# Reading a minibinder interface on a grass ankyrin-like protein

The target is an ankyrin-like protein from the grass family, Poaceae, and the sequence used here may represent one domain of it.

Target sequence: MYGHLPIEVAALCGARKDVETLFPVTSRIPCVHDWTVDGIINYAKSLPDVKDEEFCEAMLDMGKFQGREAVKNKDYRGAMHIYTKAIALNTRDASLFSNRSLCWLKLGEGEKALIDAEACRMMQPNWPEACYRQGAALMLLKDYKNACSSFLDGLKLEPENVKMNNALRLCLVQRKVDVIEND

Its site is mostly helical, with some loop residues, and mixes nonpolar side chains with polar and charged ones. The binder is a helical miniprotein of 93 residues.

Starting binder sequence: MDEIILEILEIAEEMFTKNPKKYKKIFKVLQGGNSNFIRKLVLKSNLSGSEKLDMAIFLKEFKKFLEGDSDDASDLISAIKEAIKIIKKSMNN

The predicted pose of the binder on its target:
Amino acid sequence: MYGHLPIEVAALCGARKDVETLFPVTSRIPCVHDWTVDGIINYAKSLPDVKDEEFCEAMLDMGKFQGREAVKNKDYRGAMHIYTKAIALNTRDASLFSNRSLCWLKLGEGEKALIDAEACRMMQPNWPEACYRQGAALMLLKDYKNACSSFLDGLKLEPENVKMNNALRLCLVQRKVDVIEND
Amino acid sequence: MDEIILEILEIAEEMFTKNPKKYKKIFKVLQGGNSNFIRKLVLKSNLSGSEKLDMAIFLKEFKKFLEGDSDDASDLISAIKEAIKIIKKSMNN
Repeated sequence: MYGHLPIEVAALCGARKDVETLFPVTSRIPCVHDWTVDGIINYAKSLPDVKDEEFCEAMLDMGKFQGREAVKNKDYRGAMHIYTKAIALNTRDASLFSNRSLCWLKLGEGEKALIDAEACRMMQPNWPEACYRQGAALMLLKDYKNACSSFLDGLKLEPENVKMNNALRLCLVQRKVDVIEND
Repeated sequence: MDEIILEILEIAEEMFTKNPKKYKKIFKVLQGGNSNFIRKLVLKSNLSGSEKLDMAIFLKEFKKFLEGDSDDASDLISAIKEAIKIIKKSMNN
């Protein structure tokens, strides 16, 4: 005995002939009170419509909220998984890559953080946050020369960014320390 | 609502396993109605936000399979199986 999907699909599309064909071989659907062909069709019509675009937007908004809450609770692995799923749903949202880059950074995954930060820069080349993410990832990888370059690119876009200026200063110190220790 | 989503997925797995070409044709004709009903069920479900994202991704891949030229449902069946695991785990919690 096949279940409900074929008859529910037929009912939602108003394909009465298909509902009639499937009804004798379909198990009863528990939430359909009037178990007749007409009852199944009326049940399907009673559900409010949700457009595909509205559904995807709602899921992305929920994902962004849940990801931010996970970051707030320092659950960076949970947040990373949420952002990965949101990216699979919409690959054109640079903010998702920026947020996942932060999660990778907090998890100590410098290479993965850099990949996501570079995706941000490709999608929005004039976005200081993307420069910051790239510089932070390079700092974790101890590539201080390129980290400083990334922070400087960000400061060209937003010269009074305090967070970026502080990151550049730390990067310059680490670059000097790295030169001394390798001597 | 979670139980209804699960039953729909289990039926879809069986149908595409037994006759992918036939059911691809049927679902392609009925695509709008089928997707709309499942979207309504996911929105009203008790699934977590992460699980709802998994269902949204599944629905996107299902639509791509229906709109594609290949009748090979192997990837779709695997995606259905994963969606079933997610719903069952959620219902046991």

Each trial makes one swap in the incumbent, the best binder so far, and is judged against it. All structures and binding outcomes here are computed predictions, not measured results.

## Trial 1: L43->F

The swap L43->F, in binder helix 3, is disfavored by the calculation. Phenylalanine keeps the position nonpolar but adds a rigid ring. Neither the starting design nor this variant can be placed reliably on the target, so contacts cannot explain the result. L43 stays.

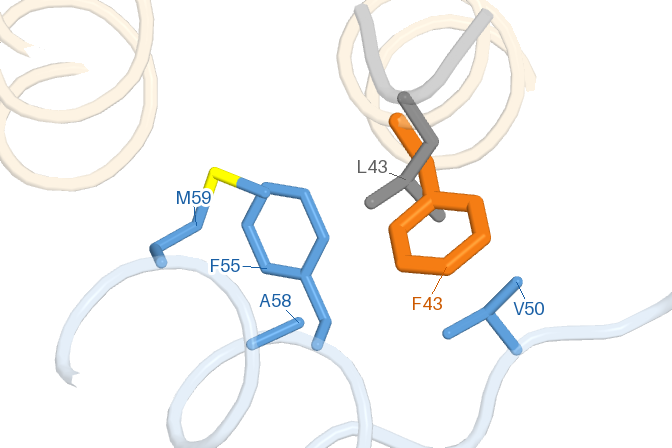
Binder swap L43->F, with the old side chain in gray, the new one in orange, and target V50, F55, A58 and M59 in blue. Throughout, dashed lines are the polar contacts of just the one model drawn; the description keeps to bonds found in a majority of the models.

## Trial 2: L30->V

Predicted affinity is essentially unchanged by L30->V, in a binder loop. The starting design has no dependable placement, whereas in the variant the smaller valine rests against target V9 and C13. A plausible nonpolar contact need not make a better design, and the starting sequence remains the incumbent.

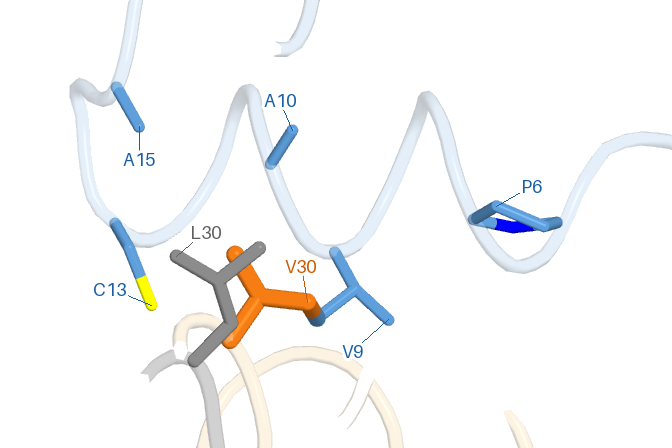
Binder swap L30->V beside target V9, A10 and C13.

## Trial 3: K60->I

In binder helix 4, K60->I is predicted to destabilize the complex. A flexible, positively charged side chain gives way to a branched hydrocarbon that cannot form hydrogen bonds. The docking of both versions is uncertain, so no particular lost contact can be blamed. Lysine is retained.

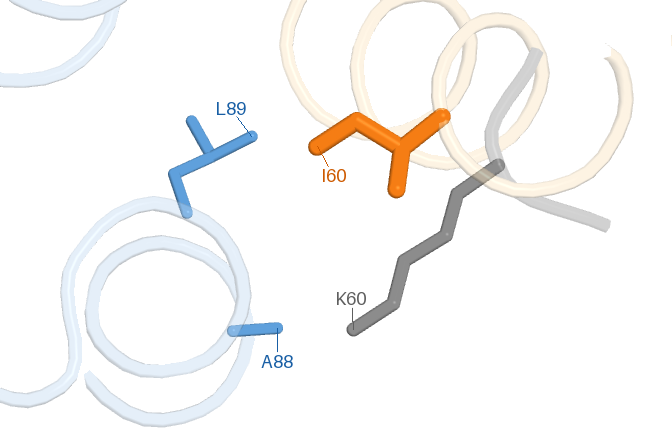
Binder swap K60->I near target A88 and L89.

## Trial 4: K52->F

With K52->F, also in binder helix 4, predicted affinity decreases. The swap trades a charge for an aromatic surface, but the binder still finds no well-defined position on the target. The cause remains unresolved, and the swap is dropped.

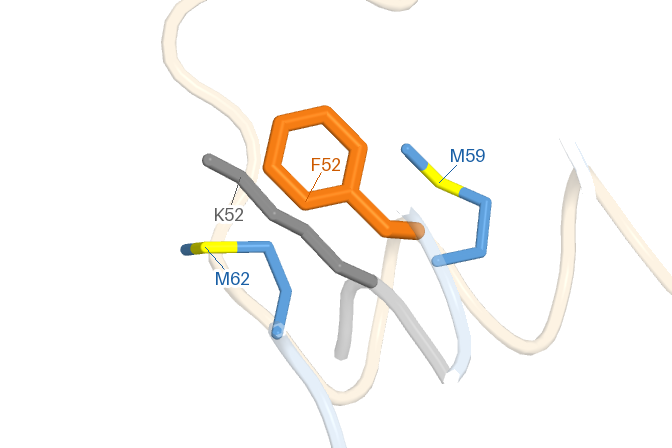
Binder swap K52->F with target M59 and M62.

## Trial 5: G49->V

The swap G49->V in binder helix 4 is predicted to stabilize the complex. Where the glycine version has no reliable docking, the variant sets valine against target M62 and Q66. Glycine offers no side chain for packing and leaves a helix flexible, so the gain may reflect added contact, a steadier helix or both. This variant becomes the incumbent.

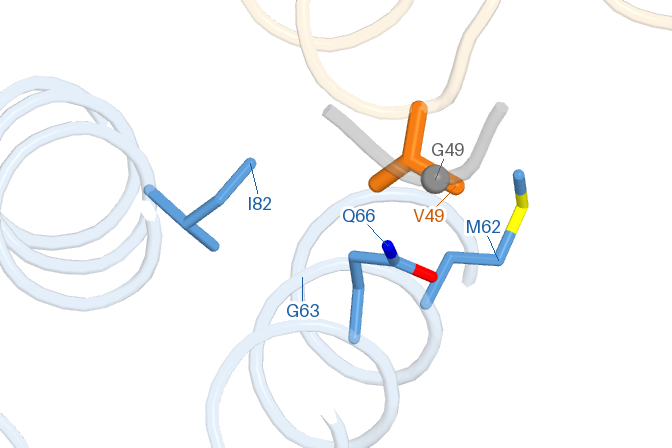
Binder swap G49->V among target M62, G63, Q66 and I82.

## Trial 6: E7->T

The calculation is largely indifferent to E7->T in binder helix 1. Glutamate only grazes target G3 and H4, while the shorter, neutral threonine lies against G3. A glycine offers little surface to bury, which may be why the closer contact brings no clear benefit. The incumbent keeps E7.

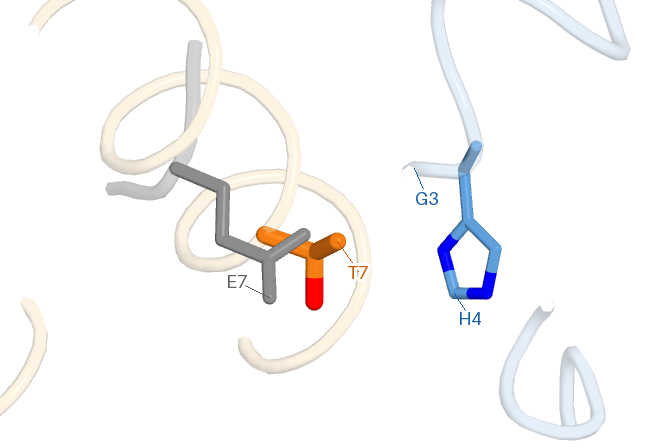
Binder swap E7->T next to target G3 and H4.

## Trial 7: I57->V

Predicted affinity decreases with I57->V in binder helix 4. Isoleucine contacts target K85 and A88, but valine, one carbon smaller, reaches only A88. The extra carbon probably helps cover the hydrocarbon stem of the target lysine, a useful packing surface despite its charged tip. I57 is kept.

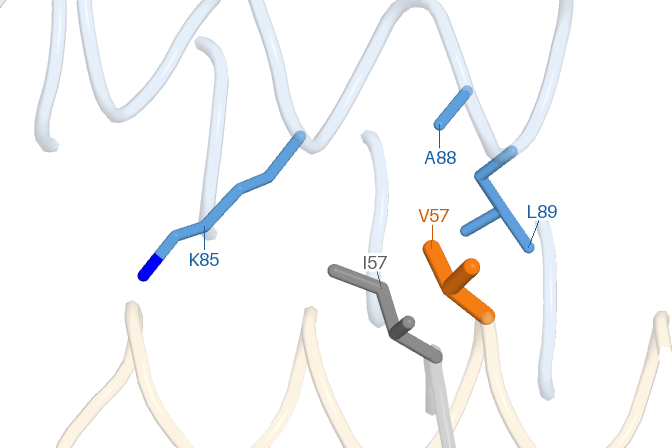
Binder swap I57->V facing target K85, A88 and L89.

## Trial 8: I86->D

In binder helix 5, I86->D is strongly favored by the calculation. Isoleucine merely brushes target K85, whereas aspartate forms a salt bridge with it. Elsewhere, binder N34 gains contact with target C13, while binder F37 leaves target E8 and binder A56 leaves target F55.

Giving the lysine an oppositely charged partner is the likeliest source of the large gain, although the other rearrangements may contribute. The new incumbent carries V49 and D86.

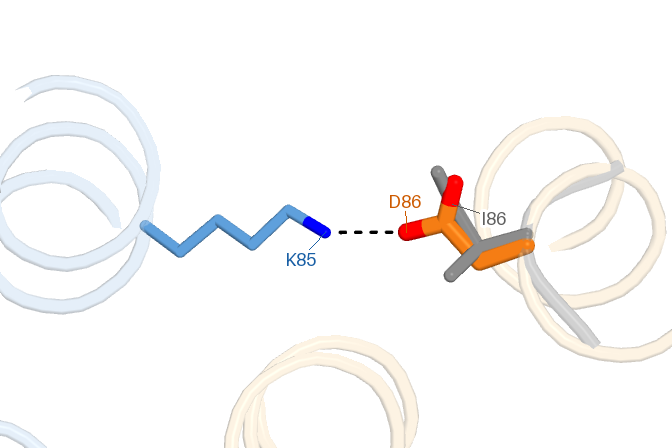
Binder swap I86->D at target K85, with the old binder laid onto the new pose.

## Trial 9: L53->T

The swap L53->T, in binder helix 4, is predicted to destabilize the complex severely. Leucine nestles among target M59, I82 and K85, and with threonine the binder can no longer be placed with confidence. Leucine appears to be a central nonpolar anchor, for which the shorter, more polar and less helix-friendly threonine is a poor substitute. L53 stays.

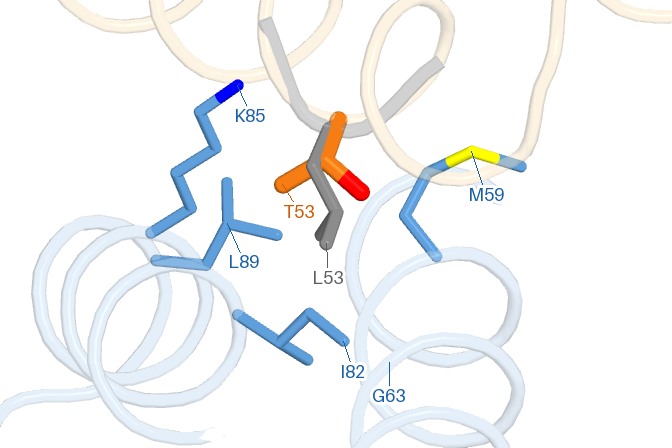
Binder swap L53->T amid target M59, I82, K85 and L89.

## Trial 10: L59->F

The calculation disfavors L59->F in binder helix 4. Both side chains lie against target F55, but with phenylalanine the binder moves and its N34 loses contact with target C13. Pairing aromatic rings requires suitable room and geometry, and the bulkier residue may simply fit less well here. The incumbent stands.

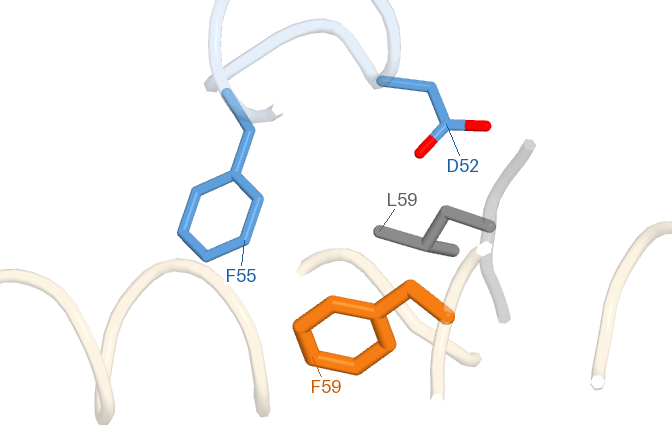
Binder swap L59->F alongside target D52 and F55.

## Trial 11: Y23->V

With Y23->V in binder helix 2, predicted affinity decreases. Neither residue touches the target consistently, although the binder repositions and its K52 meets target M59. These contacts do not explain the loss. Tyrosine, which may support the binder's own fold, is retained.

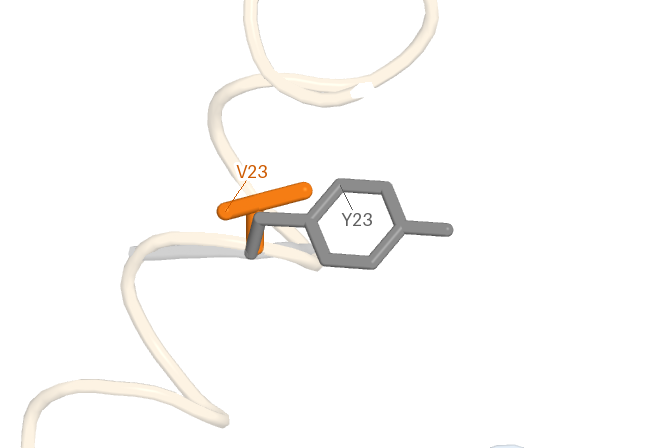
Binder swap Y23->V, with the old binder laid onto the new pose and no target residue close enough to draw.

## Trial 12: R39->N

In binder helix 3, R39->N is predicted to destabilize the complex. Arginine hydrogen-bonds to the backbone of target V50, lies against V50, D52 and F55, and forms a salt bridge with D52. In an altered pose, asparagine preserves the backbone bond and the packing with V50 and F55, but offers D52 only a hydrogen bond. The missing charge and shorter reach probably account for the loss, and R39 stays.

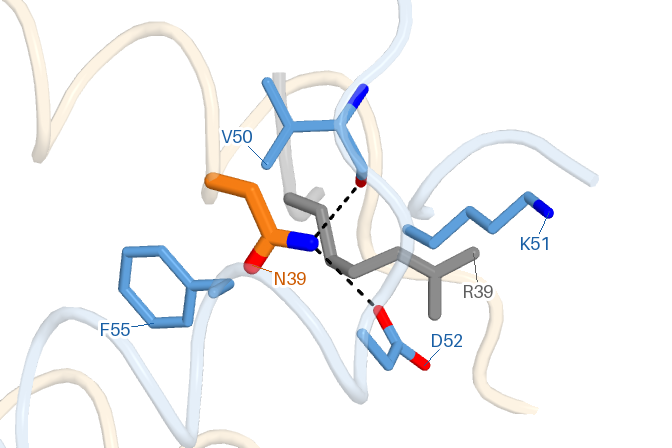
Binder swap R39->N with target V50, K51, D52 and F55.

## Trial 13: L30->D

Predicted affinity increases with the binder loop swap L30->D. In the incumbent, leucine touches target C13, while aspartate has no lasting target partner. The binder settles differently, bringing its K40 against target A44.

The benefit therefore seems indirect: a charged loop residue that is comfortable in water may let helix 3 seat better. Valine, which made little difference here in an earlier background, kept the position nonpolar. D30 joins V49 and D86 in the incumbent.

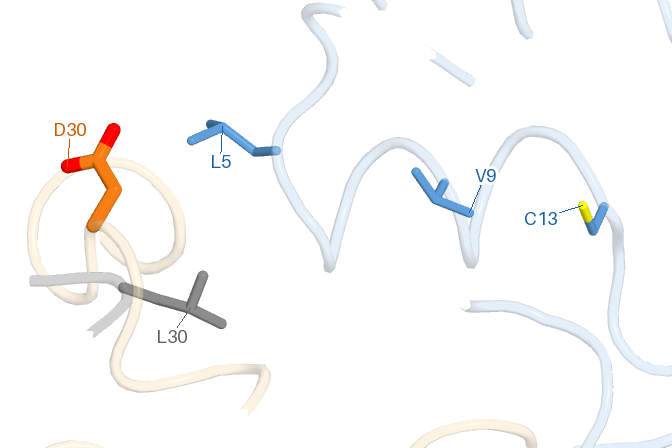
Binder swap L30->D shown with target L5, V9 and C13.

## Trial 14: E14->F

The swap E14->F in binder helix 1 leaves predicted affinity about level. Glutamate skims target A15, while phenylalanine meets target F23 as the binder changes position. Any benefit from this aromatic contact seems to be small or offset by the rearrangement. The swap is not carried forward.

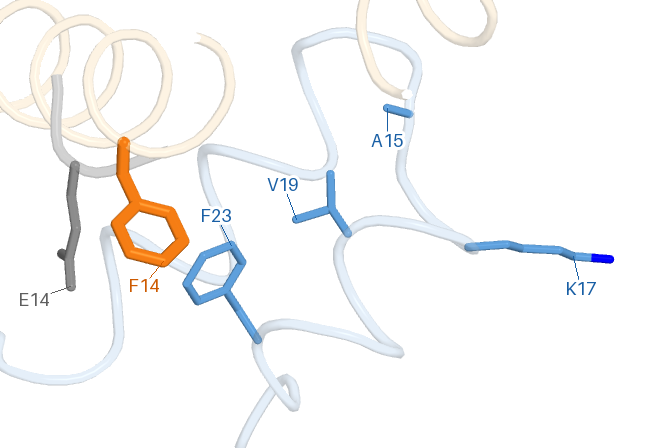
Binder swap E14->F near target A15, K17, V19 and F23.

## Trial 15: R39->K

Back in binder helix 3, R39->K is neither favored nor disfavored by the calculation. The pose adjusts and lysine gives up arginine's packing against target V50, K51 and D52. It keeps the hydrogen bond to the V50 backbone, the contact with F55 and the salt bridge with D52. Read alongside the asparagine variant, this suggests that a long, positive side chain matters more than arginine's exact shape. The incumbent retains R39.

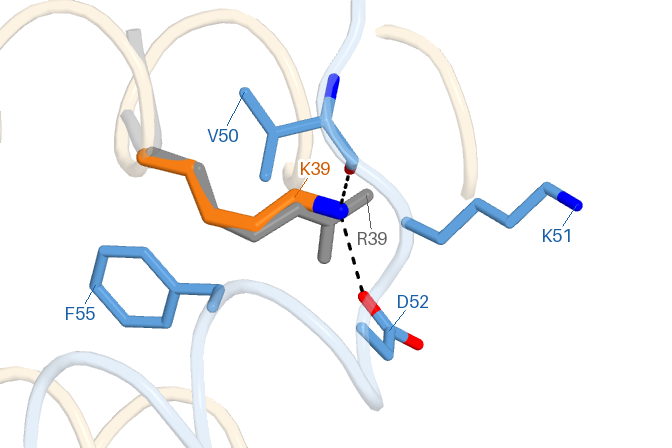
Binder swap R39->K beside target V50, K51, D52 and F55.

## Trial 16: K22->R

Little changes in predicted stability with K22->R in binder helix 2. Both residues are positive, and neither holds a persistent target contact. The binder reorients so that its M1 and I4 meet target W35, but these additions bring no net advantage. K22 remains.

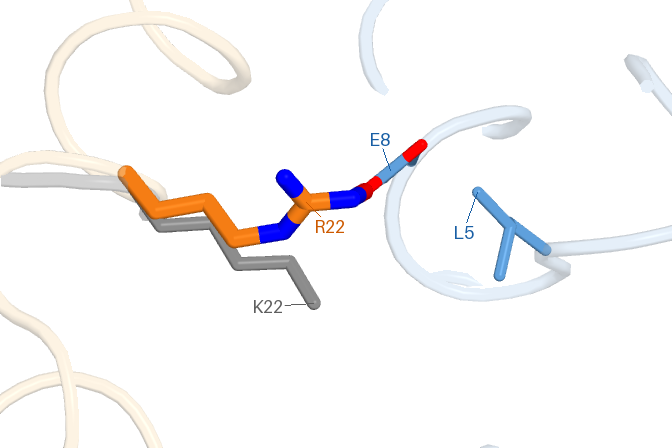
Binder swap K22->R with target L5 and E8, the old binder laid onto the new pose.

## Trial 17: N34->S

The calculation treats N34->S, in binder helix 3, as roughly neutral. In the current incumbent, asparagine has no regular target partner, and serine makes only glancing contact with target L12 after the binder moves. Either small polar residue seems adequate at this peripheral position, and N34 stays.

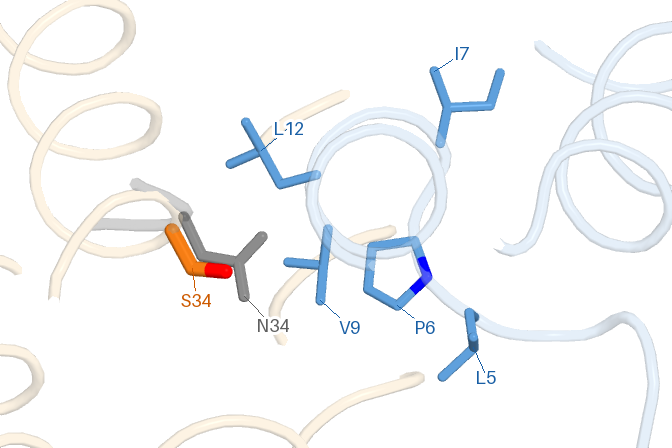
Binder swap N34->S near target L5, V9 and L12.

## Trial 18: V49->A

Predicted affinity holds about steady with V49->A in binder helix 4. Alanine, like valine, sits against target M62 and Q66. As the pose changes, binder E14 gains a salt bridge with target R28 and binder L53 loses contact with target I82. A methyl group may be enough to supply what glycine lacks, though those other changes complicate the comparison. Valine is kept.

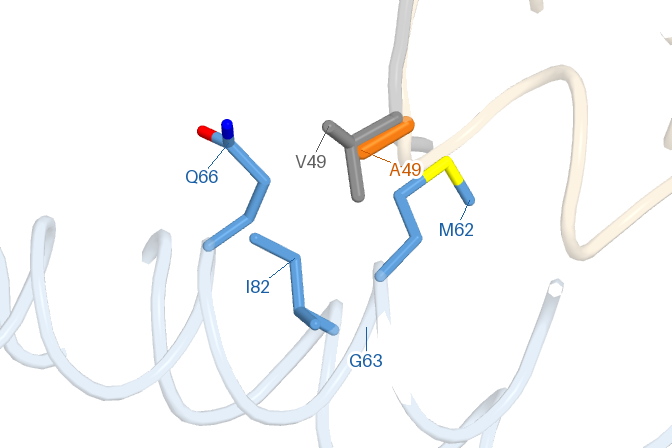
Binder swap V49->A among target M62, G63, Q66 and I82.

## The design with L30->D, G49->V and I86->D

The best design overall is the incumbent from trial 13. The calculation favors it by a wide margin over the start and models its interface with confidence.

Final binder sequence: MDEIILEILEIAEEMFTKNPKKYKKIFKVDQGGNSNFIRKLVLKSNLSVSEKLDMAIFLKEFKKFLEGDSDDASDLISAIKEAIKDIKKSMNN

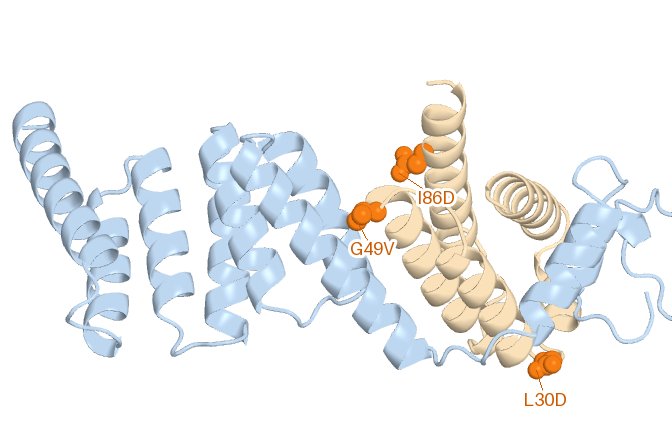
The whole final complex, with the target in pale blue, the binder in pale orange, and the side chains from L30->D, G49->V and I86->D as orange spheres.

## What this target wants from a binder

The predictions favor a nonpolar core bordered by complementary charges, carried mainly by binder helices 3 and 4. On helix 4, they favor leucine at 53 against target M59, I82 and K85, isoleucine at 57 against target K85, A88 and L89, and valine or alanine at 49 against target M62 and Q66. Binder V42, L43, A56 and L59 gather around target F55.

Around this core, the calculation prefers aspartate at binder position 86 to pair with target K85, which also forms a salt bridge with binder D54. Target D52 is well served by arginine or lysine at binder position 39. In the final model, binder N36 and K40 also engage target D49, though no swap tests them, and binder K60 hydrogen-bonds to the backbone of target A88 and L89. Aspartate is preferred over leucine at binder loop position 30, apparently for indirect reasons.

The predictions argue against threonine at binder position 53, trimming I57 to valine, neutral replacements such as R39->N and K60->I, phenylalanine at 43, 52 or 59, and valine in place of Y23. Extra contacts at the edges bring little in these variants. What the calculation rewards most is a well-fitted core with partners for the target's nearby charges.